# Mutating a nanobody against HisH

The target surface covered by this nanobody is a patch of strands, bordered by loops and short helical stretches, where histidines and other polar side chains lie among a few nonpolar ones. It belongs to imidazole glycerol phosphate synthase subunit HisH from Coriobacteriia. All structures here are predicted, and every verdict on binding is computed from them, not measured.

Target sequence: MANAPTIAVIDYHKGNLSSVARGLARAGAEALVTDDPAQIRTADALVLPGVGSFYDAIAFMRESGQDEAVLDAVRGGAGVPFLGICLGLQLLFERGGEGVPTDGAAVESADSYGAGLAPGTVFEAEGRRWVRGLGLLHGSCTVLPSRRLKVPHVGWDQVHLTHSGSRHPLLQGFAEGTNVYFTHSYAVETDIDPSDAVALTHYARNFASVVCRGNLYGCQFHPEKSSAHGHQILENFVALARLSKGLE

Starting nanobody: QVQLVESGGGLVQAGGSLRLSCAASGSIFSRYFMGWYRQAPGKQRELVAVIREDGITSYADSVEGRSTISSDNAKNTVYLQLSSLKPEDTAVYYCNALVTLPSNPNKLYDYWGQGTQVTVSS

Predicted starting complex, target first:
Amino acid sequence: MANAPTIAVIDYHKGNLSSVARGLARAGAEALVTDDPAQIRTADALVLPGVGSFYDAIAFMRESGQDEAVLDAVRGGAGVPFLGICLGLQLLFERGGEGVPTDGAAVESADSYGAGLAPGTVFEAEGRRWVRGLGLLHGSCTVLPSRRLKVPHVGWDQVHLTHSGSRHPLLQGFAEGTNVYFTHSYAVETDIDPSDAVALTHYARNFASVVCRGNLYGCQFHPEKSSAHGHQILENFVALARLSKGLE
Amino acid sequence: QVQLVESGGGLVQAGGSLRLSCAASGSIFSRYFMGWYRQAPGKQRELVAVIREDGITSYADSVEGRSTISSDNAKNTVYLQLSSLKPEDTAVYYCNALVTLPSNPNKLYDYWGQGTQVTVSS
């Protein structure tokens, strides 16, 4: 019988999940790659990996019922730990601009962030089209400015810990200024709640590279591809999952 | 709101030193980071150095060992001392502040200065 936490790696049918699953297994979890909402609702913790566009990912999650399963699993006093990786960090937020259909109907929203709209809903606010994300964290995900820089941001870059980040269990053993592997064209804006930004990185603009609120975590980089320092984050997440389950 | 006032740029001989200053005016509730970035012609803007309110610093590899960032928190001012300057250090240097404001302490604000030119002649 395994004493490891079961961590659902959510499969929204975009890309290769093997590196994430292998990283979690090396960190001591039973990694379960799944698209099944029932398995998402019953897992000890969740990982939402990050490939594809914001719109394509959240639309699939809406059509499959994964969006509701995630929300059911993470909300409330018994909410399980959640880690979003790359696009998965971005999907935590209220709205994103990537891949938004430019034609068809869009809902007018009285609130700029689409409060009350279901994940995947296309809406207009502030003179542009947005897609509603999971809406678990306040903020927007927009493209990195590309005028004088290559986009996507690809390669190793430094992570700068906020005061709260330097003390957070997710980042135990992770040093200020550590280089990690990035590959992304979009990032969260500074409209994020400042207390949710536990690390920042600069490429084209400043953006939160690690976010934490309660049981919700996210990395804009790929910890599964970031050598020993990235693996440390996966180990810390598995430890948080054990603690949440009562296995430690 | 916050305004960043930069000073100390100019022309300097290779091997020389330069001290940049950046003063933040206006009311700040929390100061997350202040720092310096630079942009050479035809290149992307890159980090030079950053300092957290509690004094923790971080440096780009290209200037580590040749630069010191420091702050006067009472004046909301940061300084960048560059030494052993090379022609490759020629760039516009920008001050940046990531802060919250008393008017809205629940929003992170990203302020940039107008930049100051540093030119290192060989």
């Amino acid at each position: 019988m395994a004493n490891a936490p079961t961590i659902a790696v959510i499969d929204y049918h975009k890309g290769n999940l093997s590196s994430v699953a292998r990283g979690l297994a090396r960190a001591g979890a039973e990694a379960l790659v799944t698209d099944d909402p029932a398995q998402i609702r019953t897992a000890d913790a969740l990982v939402l990996p990050g490939v594809g566009s914001f719109y394509d990912a959240i639309a699939f999650m809406r059509e499959s019922g994964q969006d509701e399963a995630v929300l059911d699993a993470v909300r409330g006093g018994a909410g399980v730990p959640f880690l979003g990786i790359c696009l998965g960090l971005q999907l935590l937020f209220e709205r994103g601009g990537e891949g938004v259909p430019t034609d068809g109907a869009a809902v007018e929203s009285a609130d700029s962030y689409g409060a009350g709209l279901a994940p995947g809903t296309v809406f207009e606010a502030e003179g542009r089209r947005w897609v509603r994300g999971l809406g678990l964290l306040h903020g927007s995900c927009t493209v990195l400015p590309s005028r004088r820089l290559k986009v996507p941001h690809v390669g190793w870059d430094q992570v700068h810990l906020t005061h709260s980040g330097s003390r957070h269990p997710l980042l135990q053993g992770f040093a200020e200024g550590t280089n990690v592997y990035f590959t992304h064209s979009y990032a969260v804006e500074t409209d994020i709640d400042p207390s949710d930004a536990v690390a920042l990185t600069h490429y084209a603009r400043n953006f939160a590279s690690v976010v934490c609120r309660g049981n919700l975590y996210g990395c804009q980089f790929h910890p599964e591809k970031s050598s020993a320092h990235g693996h440390q984050i996966l180990e810390n997440f598995v430890a948080l999952a054990r603690l949440s389950k009562g296995l430690e | 709101q916050v305004q960043l006032v930069e000073s100390g740029g100019g022309l300097v001989q290779a091997g020389g030193s330069l001290r940049l200053s950046c003063a933040a005016s206006g009311s700040i509730f929390s100061r997350y980071f202040m720092g310096w970035y630079r942009q050479a012609p035809g290149k992307q803007r890159e980090l030079v150095a950053v300092i957290r309110e509690d004094g923790i610093t971080s440096y780009a590899d290209s200037v580590e060992g040749r630069s010191t960032i420091s702050s006067d928190n009472a004046k909301n001012t940061v300084y960048l001392q560059l030494s052993s300057l090379k022609p490759e250090d020629t760039a516009v240097y920008y001050c940046n502040a990531l802060v919250t404001l008393p008017s809205n302490p629940n929003k992170l604000y990203d302020y940039w200065g107008q930049g100051t030119q540093v030119t290192v002649s060989s």

Residues are numbered sequentially along each chain, not by an antibody scheme. Mutations always refer to the binder.

## Round 1: Y32M+F33Q

Y32M+F33Q brings a large loss in predicted affinity. In the starting design, these two CDR1 rings lie against the target: Tyr32 on Thr162 and Pro194, and Phe33 on His160, Leu161, Thr162 and Leu200. The variant cannot be placed reliably, so its contacts are unknown. A polar glutamine may be a poor match for Leu200, though the methionine could also contribute.

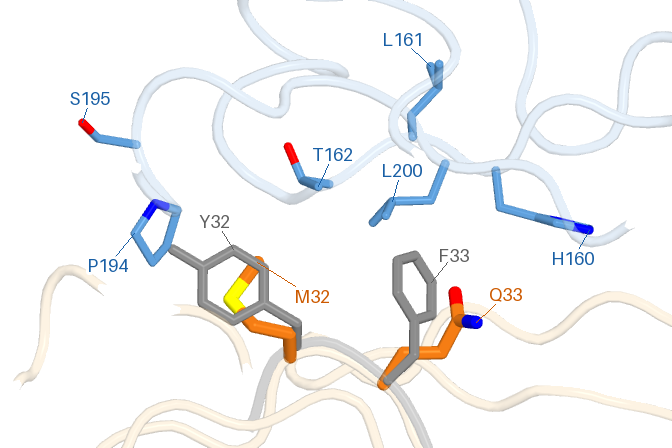
Y32M+F33Q laid onto the earlier pose near target His160, Thr162, Pro194 and Leu200, with old side chains gray, new ones orange and target residues blue. Throughout, dashed lines are the polar contacts of just the one model drawn; some don't hold up in repeat predictions, and the text doesn't count them.

## Round 2: F33W+L98Y

Consider F33W+L98Y, which is predicted to bind far worse than the starting design. Both mutations add bulk, one at Phe33's contact around the target's Leu200 and the other where CDR3's Leu98 meets the target's Asn206. No dependable binding arrangement emerges. Crowding at either site is a plausible cause.

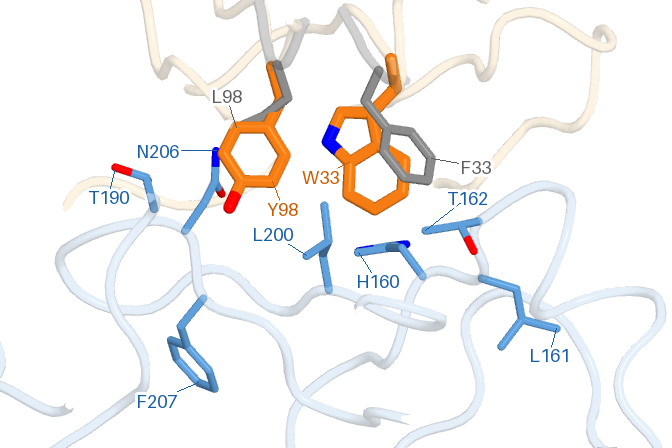
F33W+L98Y with target His160, Thr162, Leu200 and Asn206.

## Round 3: E53D+K107R

With E53D+K107R, predicted affinity rises, and both mutations are carried forward. CDR2 position 53 has no consistent target contact as either glutamate or aspartate. In CDR3, Lys107 only grazes the target's Thr190 and Pro194, whereas Arg107 rests against its Asp191. Arginine's broad, positive tip suits an acidic neighbor and may explain the gain, but the two mutations are not tested separately.

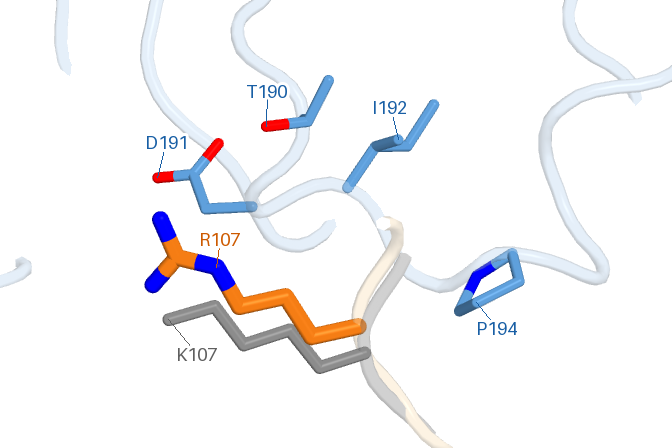
K107R beside target Thr190, Asp191, Ile192 and Pro194.

## Round 4: S58G+D110S

Relative to the best design so far, S58G+D110S makes the modelled interaction much weaker. Ser58 in CDR2 hydrogen-bonds to the target's Glu176, and Asp110 in CDR3 to its Asn206. Glycine has no hydroxyl to offer, and serine lacks aspartate's reach and charge. The variant's placement is uncertain, so the loss of these bonds is only an inference.

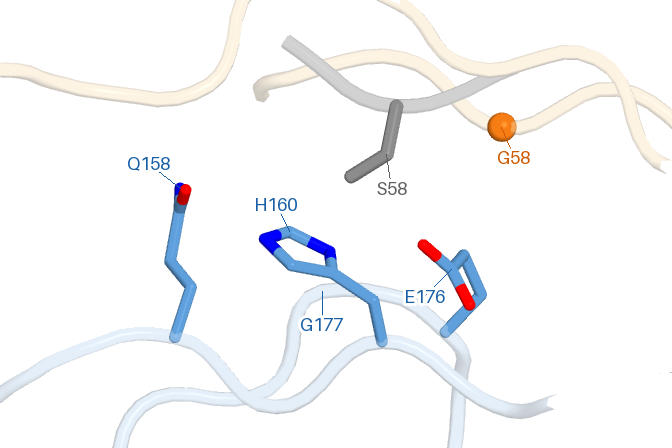
S58G near target Gln158, His160, Glu176 and Gly177.

## Round 5: Y32I+R52T

Predicted engagement of the target by the Y32I+R52T variant drops sharply, leaving no trustworthy model of the complex. Besides replacing the Tyr32 ring, this pair removes CDR2's Arg52, which hydrogen-bonds to the target backbone at Leu161 and Thr162 and lies against Thr162 and His163. Threonine is probably too short to do that job.

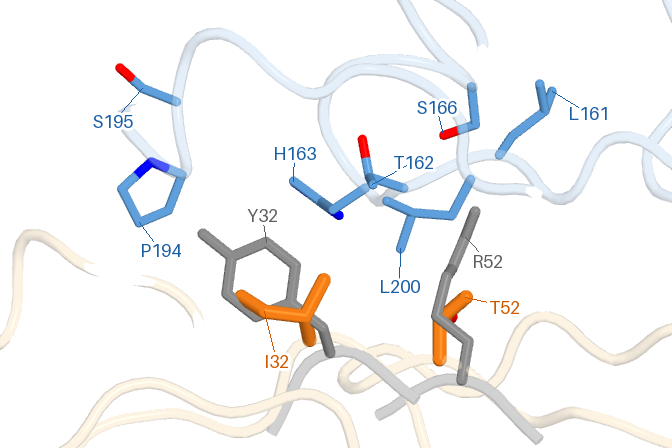
Y32I+R52T with target Leu161, Thr162, His163 and Pro194.

## Round 6: Y59S+D110L

Y59S+D110L causes a steep loss in computed affinity, and the binder finds no convincing position. CDR2's Tyr59 hydrogen-bonds to the target's Gln158 through its backbone, which serine could in principle also do. Leucine at 110, however, has no side-chain group that can hydrogen-bond to the target's Asn206. Both replacements of Asp110 have now fared badly, although each came with another mutation.

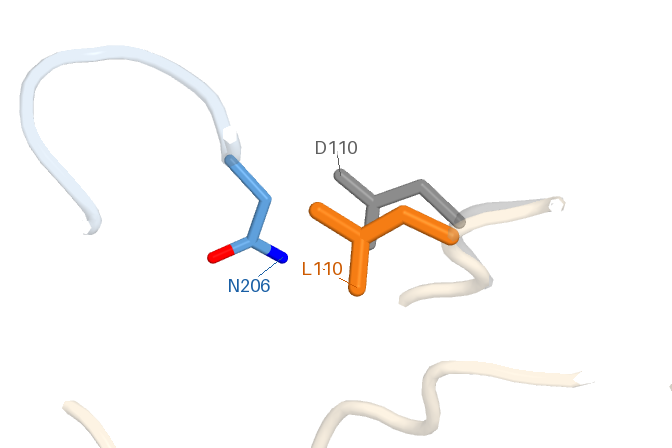
D110L laid onto the earlier pose beside target Asn206.

## Round 7: Y32I+F33L

Consider Y32I+F33L, which improves predicted binding and becomes the best design so far. Ile32 merely brushes the target's Thr162 and Leu200, while Leu33 keeps His160 and Leu200 from the phenylalanine's wider footprint. Elsewhere, the binder's Leu108 gains contact with target Ile192, but the hydrogen bonds from Arg52 to the Thr162 backbone and from Ser58 to Glu176 disappear.

These contacts do not readily explain the gain. Still, Ile32 is evidently acceptable here, which makes R52T the likelier source of trouble in round 5.

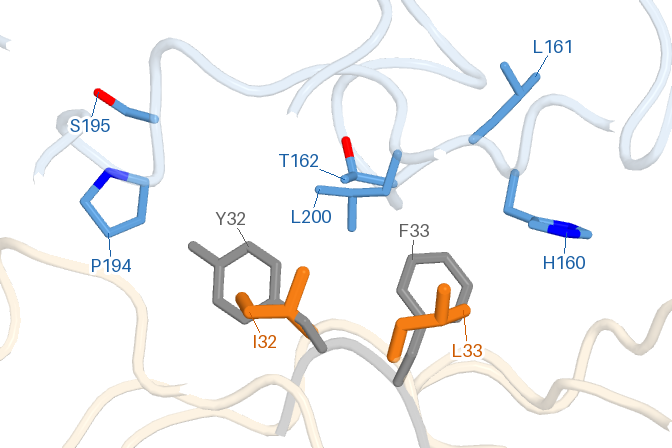
Y32I+F33L with target His160, Thr162, Pro194 and Leu200.

## Round 8: V50I+L98R

With V50I+L98R, predicted affinity falls steeply, and the pose is unresolved. CDR2's Val50 sits on the target's His160, and Leu98 now touches Leu200 as well as Asn206. Arginine would bring a long, charged side chain to a partly nonpolar site, and even isoleucine's extra carbon might crowd His160.

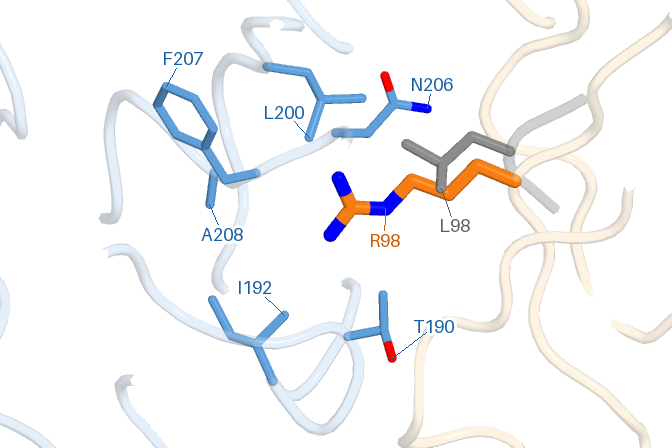
L98R among target Thr190, Ile192, Leu200 and Asn206.

## Round 9: Y59M+P105L

Relative to the best design so far, Y59M+P105L leaves the modelled interaction about as strong, and neither mutation is kept. Met59 makes only a glancing contact with the target's Gln158, in place of the backbone hydrogen bond. CDR3 position 105 skims the target's Pro194 as either proline or leucine. Neither original side chain appears essential.

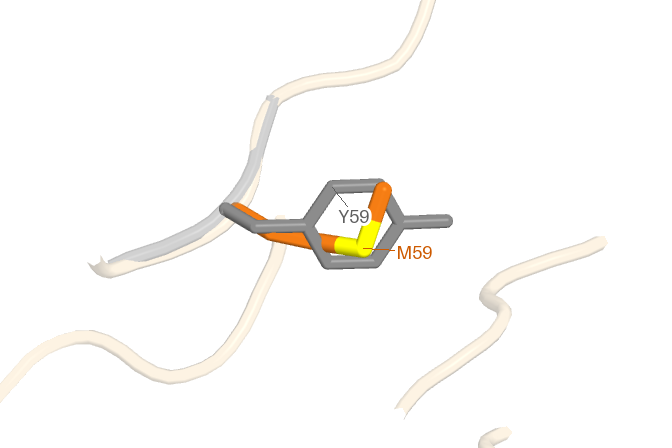
Y59M, with no target residue close enough to be drawn.

## Round 10: V50R+N106L

Predicted engagement by the V50R+N106L variant declines greatly, with no reliable pose to inspect. CDR3's Asn106 makes only light contact with the target's Ile192, Asp193 and Pro194, so it has few interactions to lose. Fitting arginine into Val50's place against His160 seems the harder demand, although this pair cannot settle that.

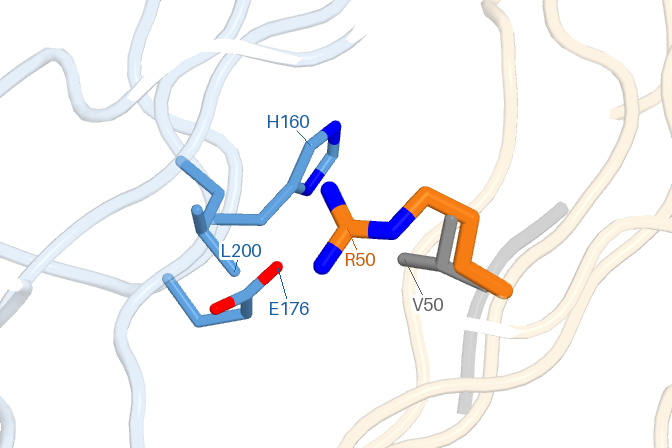
V50R laid onto the earlier pose near target His160, Glu176 and Leu200.

## Round 11: S58K+Y59S

S58K+Y59S gives a large loss in predicted affinity. Where Ser58 touches the target's Glu176, Lys58 spreads across His160, Glu176 and Gly177, but without forming a salt bridge. Ser59 loses the backbone bond to target Gln158, and the binder's Leu33 loses contact with His160.

Round 9 gave up the Gln158 bond with no clear cost, so lysine's intrusion at His160 is a more attractive explanation. Serine at 59 remains suspect too, having appeared in two poor variants.

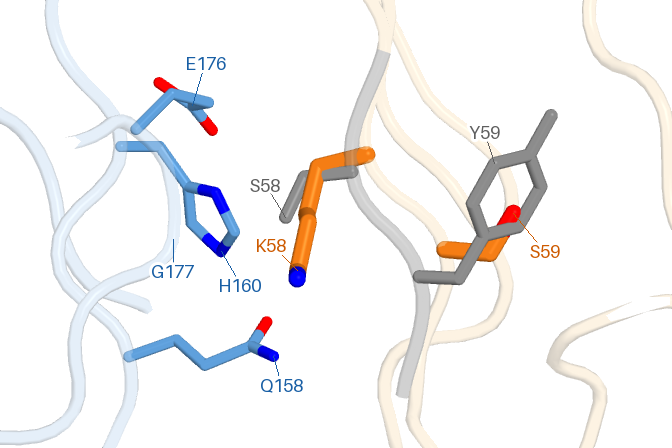
S58K+Y59S with target Gln158, His160, Glu176 and Gly177.

## Round 12: L33F+N106R

Consider L33F+N106R, which leaves predicted binding about the same and is not carried forward. Phe33 recovers the target's Leu161 and Thr162, and the binder's Arg52 regains its bond to the Thr162 backbone. Arg106 turns a light contact into a salt bridge with target Asp193. Added contacts need not mean a better design: an exposed salt bridge, for example, may only repay the cost of displacing water.

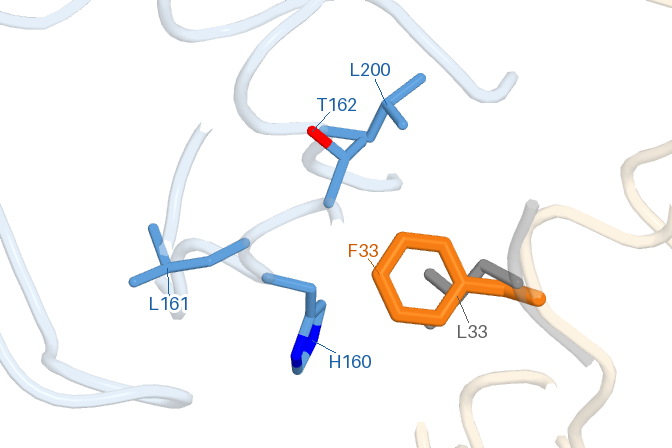
L33F against target His160, Leu161, Thr162 and Leu200.

## Round 13: I32H+L108V

With I32H+L108V, computed affinity falls a long way, and the binder's position becomes uncertain. Ile32 has little target contact, but CDR3's Leu108 nestles against the target's Thr190, Ile192 and Pro194 and shares a backbone-to-backbone hydrogen bond with Thr190. The shorter valine may fail to fill that site, though a polar histidine at 32 could also be responsible.

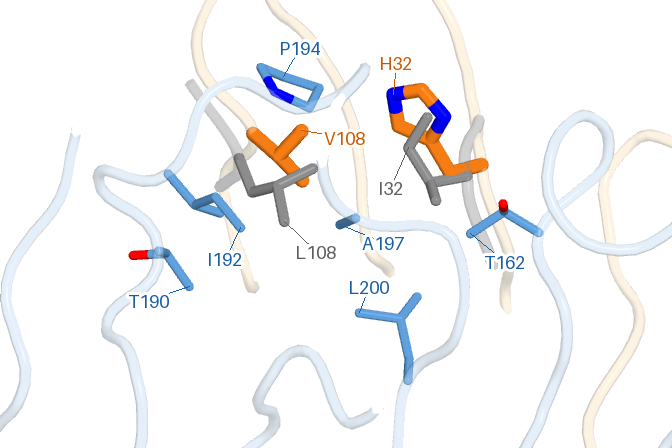
I32H+L108V laid onto the earlier pose near target Thr162, Thr190, Ile192 and Pro194.

## Round 14: Y59W+L98I

Relative to the best design so far, Y59W+L98I makes the predicted interaction stronger, and both mutations are kept. Trp59 retains the backbone bond to target Gln158, and Ile98 touches target Leu200 and Asn206 just as leucine did. The new interactions arise elsewhere: the binder's Arg52 forms a salt bridge with Glu176, and its Ser58 hydrogen-bonds to His160 and Glu176. A small shift in how CDR2 sits could account for this, but neither mutation can be credited alone.

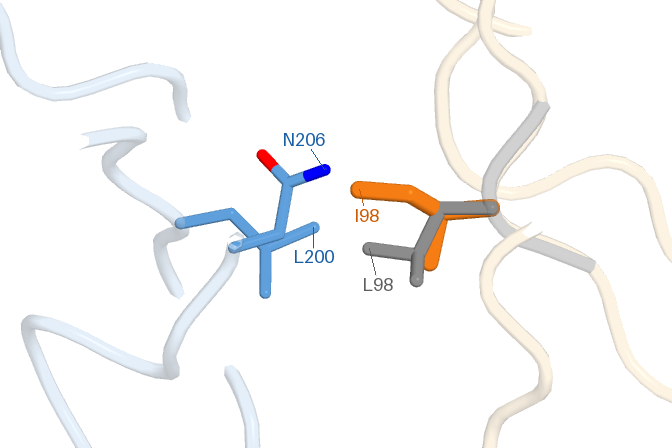
L98I against target Leu200 and Asn206.

## The final design

The best design overall is the round 14 variant, which carries Y32I+F33L+E53D+Y59W+L98I+K107R. It has a confidently modelled interface and is predicted to bind far better than the starting nanobody.

Final nanobody: QVQLVESGGGLVQAGGSLRLSCAASGSIFSRILMGWYRQAPGKQRELVAVIRDDGITSWADSVEGRSTISSDNAKNTVYLQLSSLKPEDTAVYYCNAIVTLPSNPNRLYDYWGQGTQVTVSS

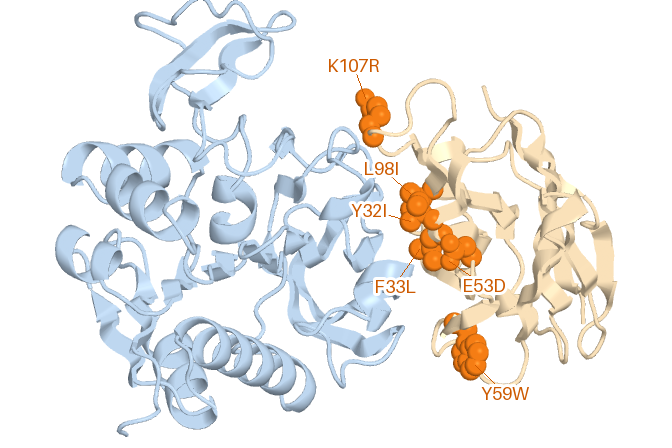
The whole final complex, with the target pale blue, the binder pale orange and side chains that differ from the start as orange spheres.

## What this target wants from a binder

The predictions favor moderately sized nonpolar side chains around the target's His160 and Leu200: leucine or phenylalanine at binder position 33, valine at 50, and isoleucine or leucine at 98. They also favor Leu108 against the target's Thr190, Ile192 and Pro194, with Arg107 beside Asp191.

The favored polar contacts run from binder Arg52 to the target's Leu161 backbone and Glu176, from Ser58 to His160 and Glu176, and from Asp110 to Asn206. Several contacts present from the start were never varied, including binder Asp54 with His163, Asn96 with Asn206, and framework Tyr37 and Trp112 with His202.

The modelled results argue against long, charged residues at binder positions 50, 58 and 98, larger rings at 33 and 98, glutamine at 33, serine at 59, and shortening Arg52 or Leu108 or replacing Asp110. Positions 105 and 106 look more permissive. Because every mutation came paired with another, these preferences are inferences about individual positions.